Side-chain recognition between a minibinder and the IRAK4 death domain

The target is the death domain of human interleukin-1 receptor-associated kinase 4 (IRAK4), and the binder is a helical protein of 67 residues.

Target sequence: RKLSDFIDPQEGWKKLAVAIKKPSGDDRYNQFHIRRFEALLQTGKSPTSELLFDWGTTNCTVGDLVDLLIQNEFFAPASLLLPDA

Starting design: PSPGEIDAIRQRLLDFYFGVQAAAGKILLSDFLRAEERLLAQVREEMGSDEAADALIDEAVEIVRSQ

Co-folded model of the target and the binder:
Amino acid sequence: RKLSDFIDPQEGWKKLAVAIKKPSGDDRYNQFHIRRFEALLQTGKSPTSELLFDWGTTNCTVGDLVDLLIQNEFFAPASLLLPDA
Amino acid sequence: PSPGEIDAIRQRLLDFYFGVQAAAGKILLSDFLRAEERLLAQVREEMGSDEAADALIDEAVEIVRSQ
């Protein structure tokens, strides 16, 4: 199943968005970014999908996503991308 | 689609996700997202039914997660 199907329910994408950090350690996404992602629901788009595509522009790896998912207790989507999950 | 074509589609899904698992630290997130999107769209087209495609995708995903 697509990653967004695991994360969109119950606003899981918001929890993920606030957890993403810049190399400096600062939050990558502030509340203005989060409101912009949330507005995508009115267009029928997935906030998770748009968040992950945006984060992907930083050249992070799938392994970086797995680490983030585990750290925030999103084990079901992590198990799709990690052999021992 | 014939049973043989369905088997081929299932194997493509398995190969994709197992391949990602094996190399997650080397695969760019952007490349994965585009590749998954293309693959799932192709599966839906080839199955001819969104319900049949989603069932096959769910089956493959559960196989991968259980291994």

All structures and binding effects here are model predictions, and experiments might show otherwise.

From the binder's first helix, Tyr17 and Gln21 rest on target Leu80, with Gln21 also hydrogen bonding to the backbone there. In the following loop, Ala24 and Ile27 pair their backbones with that of target Val62. The second helix lays Leu29, Phe32 and Leu33 across a nonpolar surface that includes target Leu52, Phe53, Trp55 and Val62. From the third, Val61, Val64 and Arg65 close around target Leu80, while Asp58 forms a salt bridge with target Arg1.

Each round mutates the baseline, meaning the best binder design so far.

Round 1. Binding by the Q21F, A24I, L28K variant is predicted to trail that of the baseline by a wide margin. The variant cannot be placed reliably on the target, so its contacts are unknown. Phenylalanine cannot supply the hydrogen bonds that binder Gln21 makes to target Ser79 and Leu80, but any of the three mutations could be responsible.

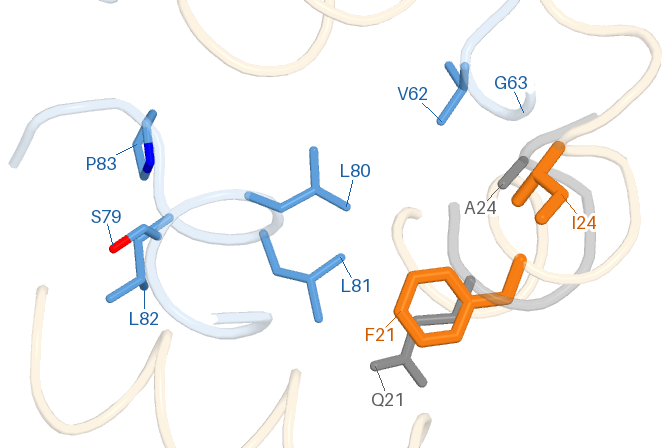
Q21F and A24I near target Val62, Gly63 and Ser79 to Pro83, with old side chains gray, new ones orange and target residues blue. Dashes in these pictures mark polar contacts in a single prediction; the description keeps to bonds found in a majority of the models.

Round 2. Here is the prediction for G19S, Q21R and R34N: binding is about flat. Binder Arg21 still lies against target Leu80 and Leu81, but hydrogen bonds to the backbone of Leu82 in place of Ser79 and Leu80. Binder positions 19 and 34 hardly engage the target in either form. The starting design stays.

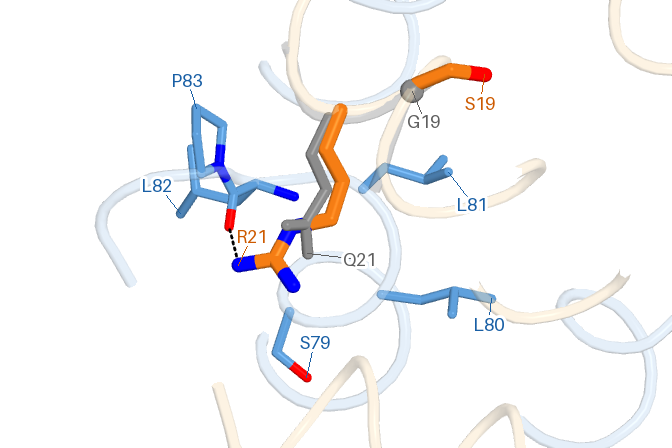
Q21R and G19S, shown with target Ser79 to Pro83.

Round 3. Against the target, Q21I, A24P and R65K make for a far worse predicted binder. No dependable bound arrangement emerges. Isoleucine removes the polar tip of binder Gln21, and proline removes the backbone NH of binder Ala24, which pairs with target Val62 and Gly63. Lost hydrogen bonds are therefore a plausible cause.

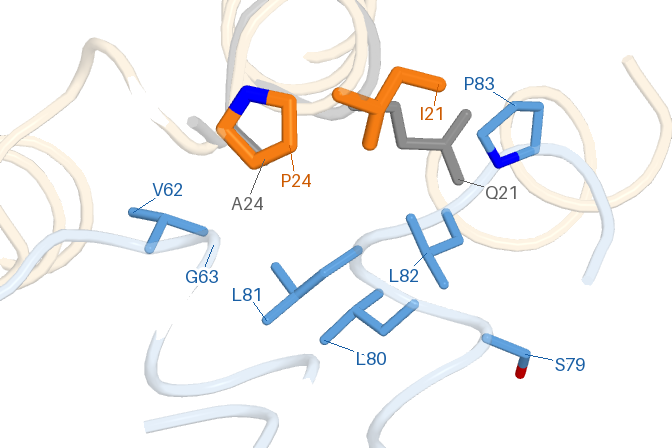
Q21I and A24P with target Val62, Gly63 and Ser79 to Pro83.

Round 4. Modelled binding by the F18M, Q21R variant resembles that of the baseline, which is retained. Binder position 18 has no lasting target contact before or after. Binder Arg21 again reaches the backbone of target Leu82 and adds a salt bridge to Asp84, a gain perhaps offset by contacts lost from binder Leu33 and Arg65.

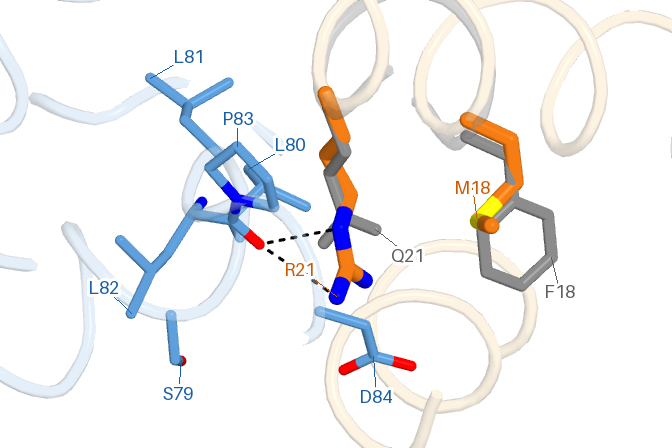
Q21R and F18M, shown with target Ser79 to Asp84.

Round 5. The computed call for Q21R with V61E is that binding is up, and both enter the baseline. Binder Glu61 keeps valine's packing against target Arg1 and Leu80 and adds a hydrogen bond to the Arg1 backbone, in a positively charged region that should suit a carboxylate. Binder Arg21 sits as in round 2, which brought no gain, so Glu61 is the likelier contributor, though it is not tested alone.

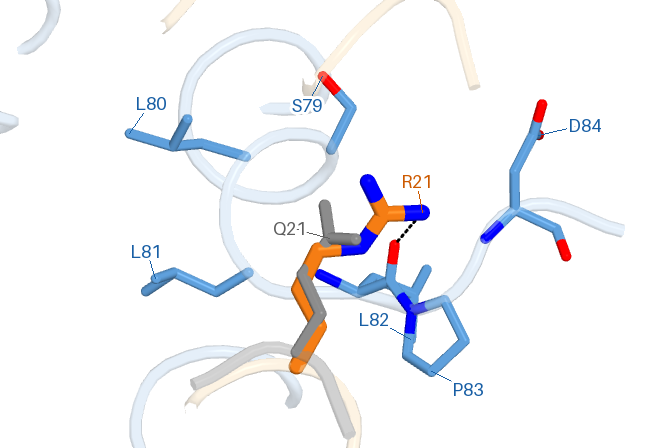
Q21R beside target Ser79 to Asp84.

Round 6. L28P makes for an essentially unchanged binder in the prediction and is not kept. Binder Leu28 leans on target Asn59, whereas proline only grazes target Cys60, Thr61 and Val62. The leucine contact seems dispensable, and this loop position appears to tolerate a rigid ring.

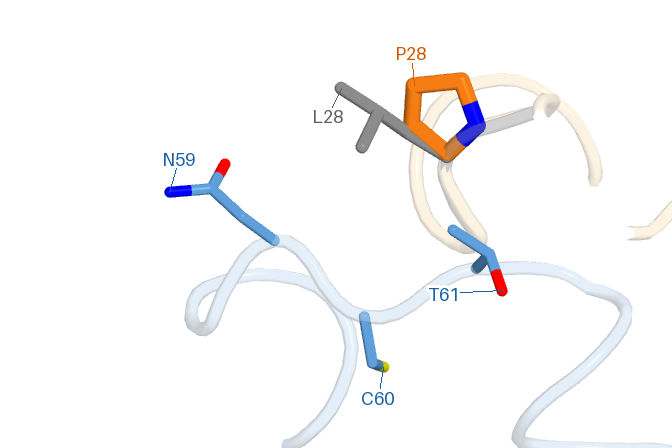
L28P beside target Asn59, Cys60 and Thr61.

Round 7. Binding by the Y17E, E37F variant is expected to fall short of the baseline's. Binder Glu17 largely gives up tyrosine's contact with target Leu80, and nearby binder Arg21 stops packing against Leu80 and Leu81. Binder position 37 only skims target Phe53 either way. Poorer cover for the two leucines is the more likely explanation.

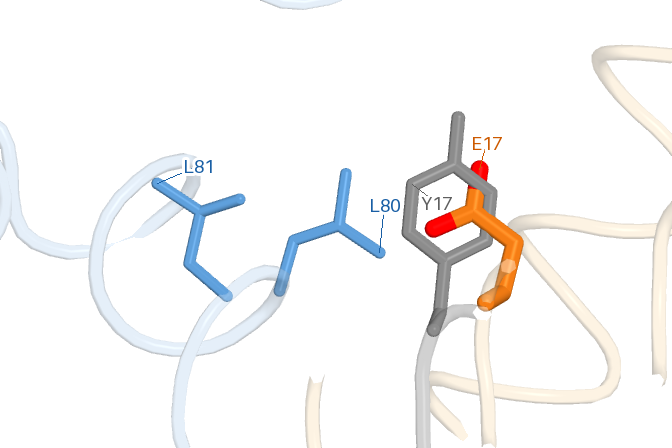
Y17E with target Leu80 and Leu81.

Round 8. For A55R with E61V, predicted binding is down. Binder position 55 makes no consistent target contact with either side chain. Binder Val61 touches target Lys2 and Leu80 but cannot keep glutamate's hydrogen bond to the Arg1 backbone. This supports a role for Glu61, although an indirect cost from A55R remains possible.

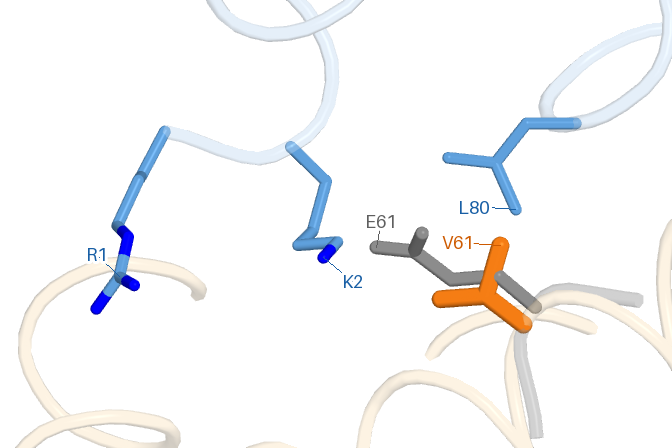
E61V beside target Arg1, Lys2 and Leu80.

Round 9. Against the target, A24Q makes for a worse modelled binder. Binder Gln24 preserves the backbone pairing with target Val62 and Gly63 and even adds a hydrogen bond to the backbone of Leu81. These contacts do not explain the decline; a long polar side chain may be costly to immobilize where alanine suffices.

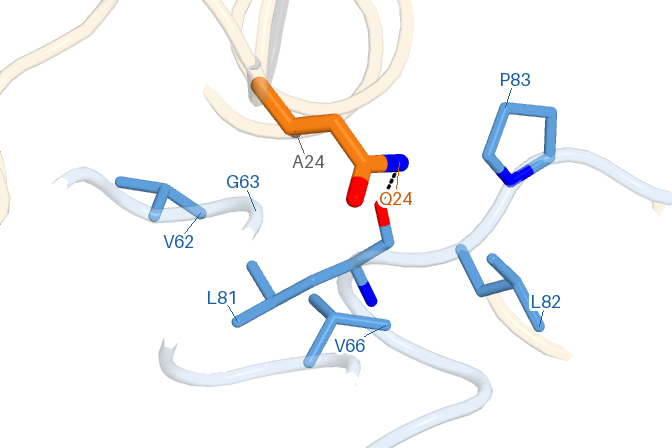
A24Q among target Val62, Gly63, Val66 and Leu81 to Pro83.

Round 10. Computed binding by the R21I, S30D, E61V variant trails that of the baseline. Binder Ile21 spreads over target Leu80 to Pro83 but forfeits arginine's hydrogen bond to Leu82, and binder Val61 again loses the bond to target Arg1. Binder Asp30 meets target Gly56 as serine does. Nonpolar contact seems a poor substitute for these bonds, though the three effects cannot be separated.

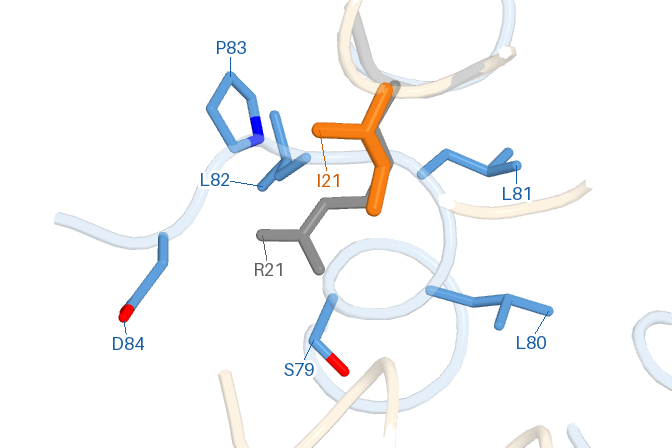
R21I alongside target Ser79 to Asp84.

Round 11. Here is the prediction for L40F, E61V and Q67N: binding is down. Binder Phe40 reaches target Arg1 and Lys2, where leucine only brushes Lys2, and binder position 67 remains peripheral. The loss of binder Glu61 and its bond to target Arg1 is shared with rounds 8 and 10, making it the leading suspect.

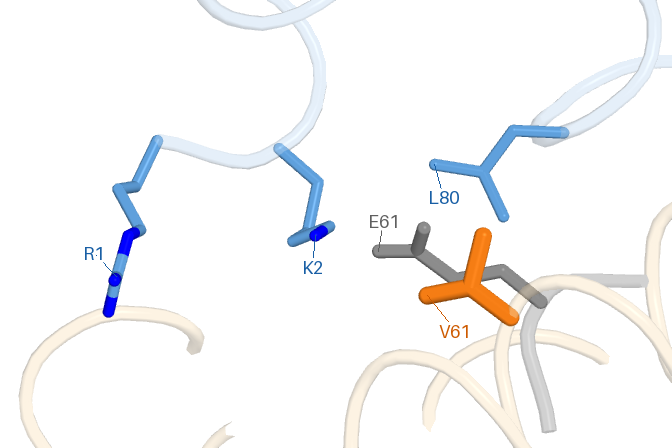
E61V with target Arg1, Lys2 and Leu80.

Round 12. On its own, L40F makes for a better predicted binder and joins the baseline. The ring turns a marginal contact with target Lys2 into steady packing, presumably along the lysine's hydrocarbon stem. The decline in round 11 thus probably comes from the accompanying mutations.

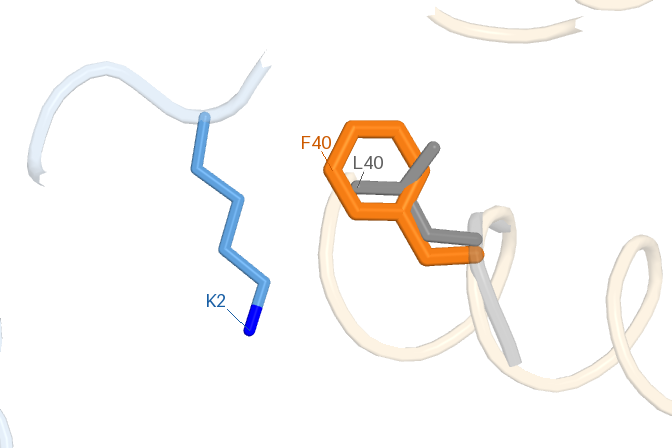
L40F next to target Lys2.

Round 13. Binding by the F40M variant is computed to surpass that of the baseline slightly, and methionine is carried forward. It keeps the packing against target Lys2, while binder Glu36 gains contact with Lys2 and a hydrogen bond to the backbone of target Leu3. An aromatic ring seems unnecessary, and a flexible chain may let its neighbour settle closer.

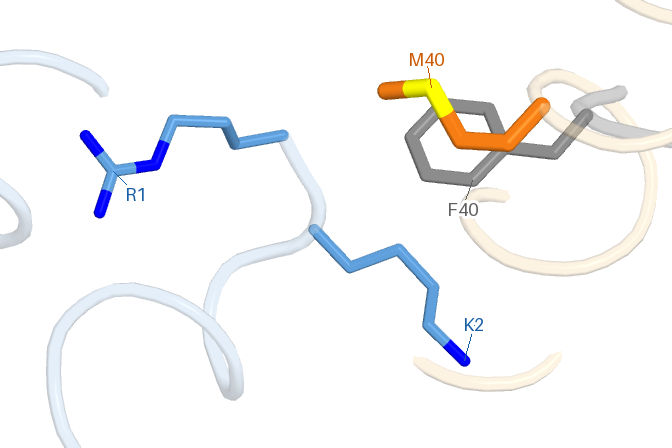
F40M near target Arg1 and Lys2.

Round 14. The modelled call for R21K is that binding is down. In the current baseline, binder Arg21 hydrogen bonds to the backbone of target Ser79, Leu80 and Leu82. Lysine loses the Leu80 bond, although it gains a salt bridge with target Asp84. Positive charge alone appears insufficient; the flat, branched ends of arginine and glutamine may fit this stretch of backbone better.

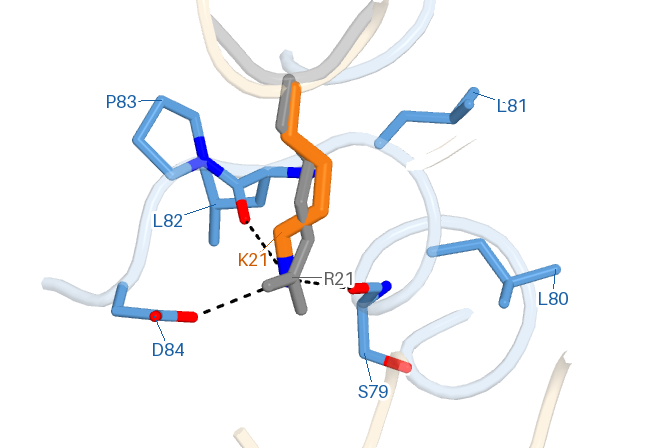
R21K beside target Ser79 to Asp84.

Round 15. Together, I27T, R34N and E61V make for a much worse predicted binder. Binder Thr27 keeps isoleucine's contacts with target Val62, and position 34 stays marginal. Binder Val61 lacks the bond to target Arg1, and binder Glu36 and Met40 let go of target Lys2. The drop exceeds those in earlier E61V rounds, so a smaller, more polar group against Val62 may add a cost that the contacts do not reveal.

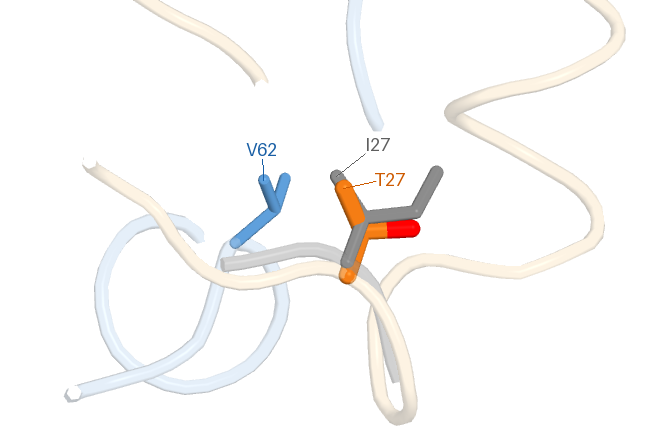
I27T next to target Val62.

Round 16. Predicted binding by the F18M, L28P, S30N variant surpasses that of the baseline, and all three mutations are kept. Where binder Ser30 scarcely meets target Gly56, asparagine packs against Gly56 and Phe53 and hydrogen bonds to the Phe53 backbone. Binder Pro28 gives up target Asn59, and in the same loop Gly25 gains a bond to target Thr61 as Ala24 releases target Val62. Binder Met18 has no steady contact. Since F18M and L28P each appeared in neutral rounds, Asn30 is the likeliest contributor, but the mutations may cooperate.

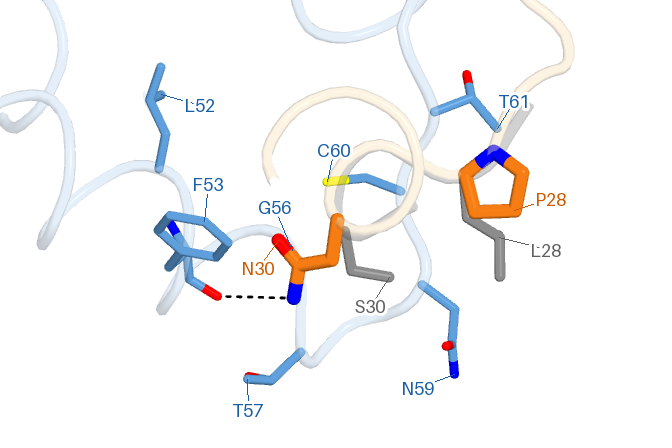
S30N and L28P with target Phe53, Gly56 and Asn59 to Thr61.

Round 17. For L29Y, expected binding is down. Binder Leu29 nestles among target Trp55, Gly56, Cys60, Thr61 and Leu65. Tyrosine keeps the backbone bond to Cys60 and reaches target Leu52, but loses Trp55, Gly56 and Thr61. The site probably fits a compact, branched side chain better than a long ring with a polar tip.

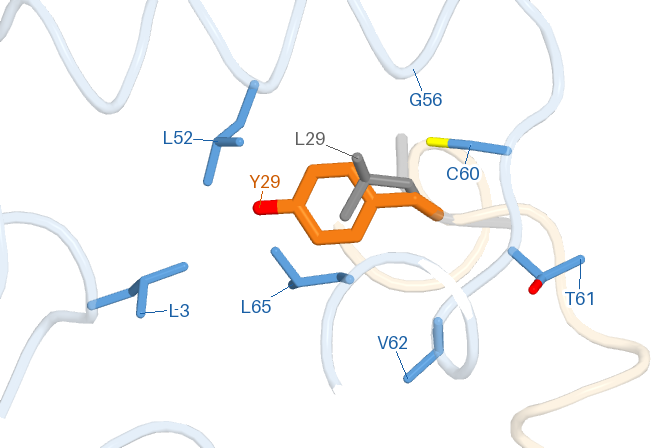
L29Y among target Leu52, Gly56, Cys60, Thr61 and Leu65.

Round 18. Against the target, P28L with R65F makes for a worse computed binder. Binder Leu28 regains target Asn59, and the loop returns toward its earlier contacts. Binder Phe65 stays on target Leu80 and trades Ala76 for Phe6 and Ser79, while binder Tyr17 and Val20 lose target Leu81. Leucine and proline performed alike in round 6, which points tentatively to R65F, although the baseline has since changed.

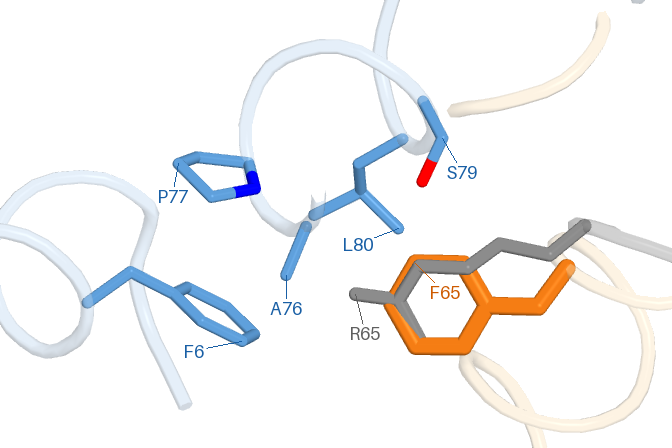
R65F near target Phe6, Ala76, Ser79 and Leu80.

The best design overall comes from round 16 and is predicted to bind far better than the start. It carries F18M, Q21R, L28P, S30N, L40M and V61E, and its interface is modelled with confidence.

Final design: PSPGEIDAIRQRLLDFYMGVRAAAGKIPLNDFLRAEERLMAQVREEMGSDEAADALIDEAEEIVRSQ

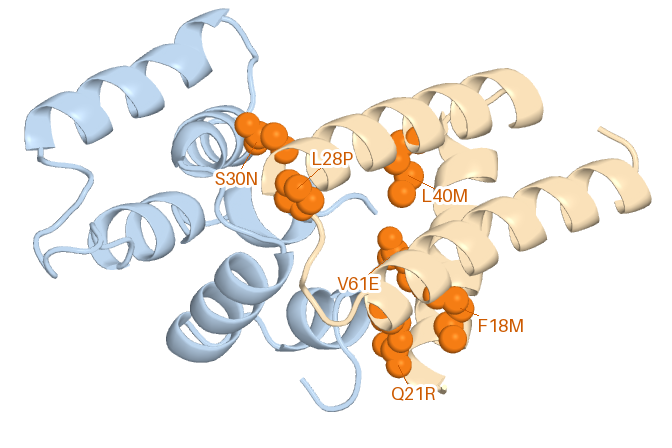
The final complex, with the target pale blue, the binder pale orange and side chains that differ from the start as orange spheres.

The predictions favor a nonpolar core bordered by hydrogen bonds to the target's backbone. In the core, binder Leu29 fits beside target Trp55, binder Ile27 and Phe32 cover target Val62, and binder Leu33 lies on target Leu52 and Phe53. Binder Tyr17, Val20, Val64 and Arg65 surround target Leu80 and Leu81. At the border, the favored binder residues are arginine at 21 for the backbone around target Ser79 (glutamine appears comparable), asparagine at 30 for target Phe53, and glutamate at 61 for target Arg1. Binder position 40 does better with methionine or phenylalanine than with leucine, although its packing against target Lys2 is not a steady feature of the final complex.

Single mutations argue against lysine at binder position 21, glutamine at 24 and tyrosine at 29. Combined mutations argue, less directly, against nonpolar residues at 21, a return to valine at 61, glutamate at 17, isoleucine or proline at 24, threonine at 27 and phenylalanine at 65. In these predictions, a new contact tends to help when the core packing and the hydrogen bonding to the target's backbone remain largely intact.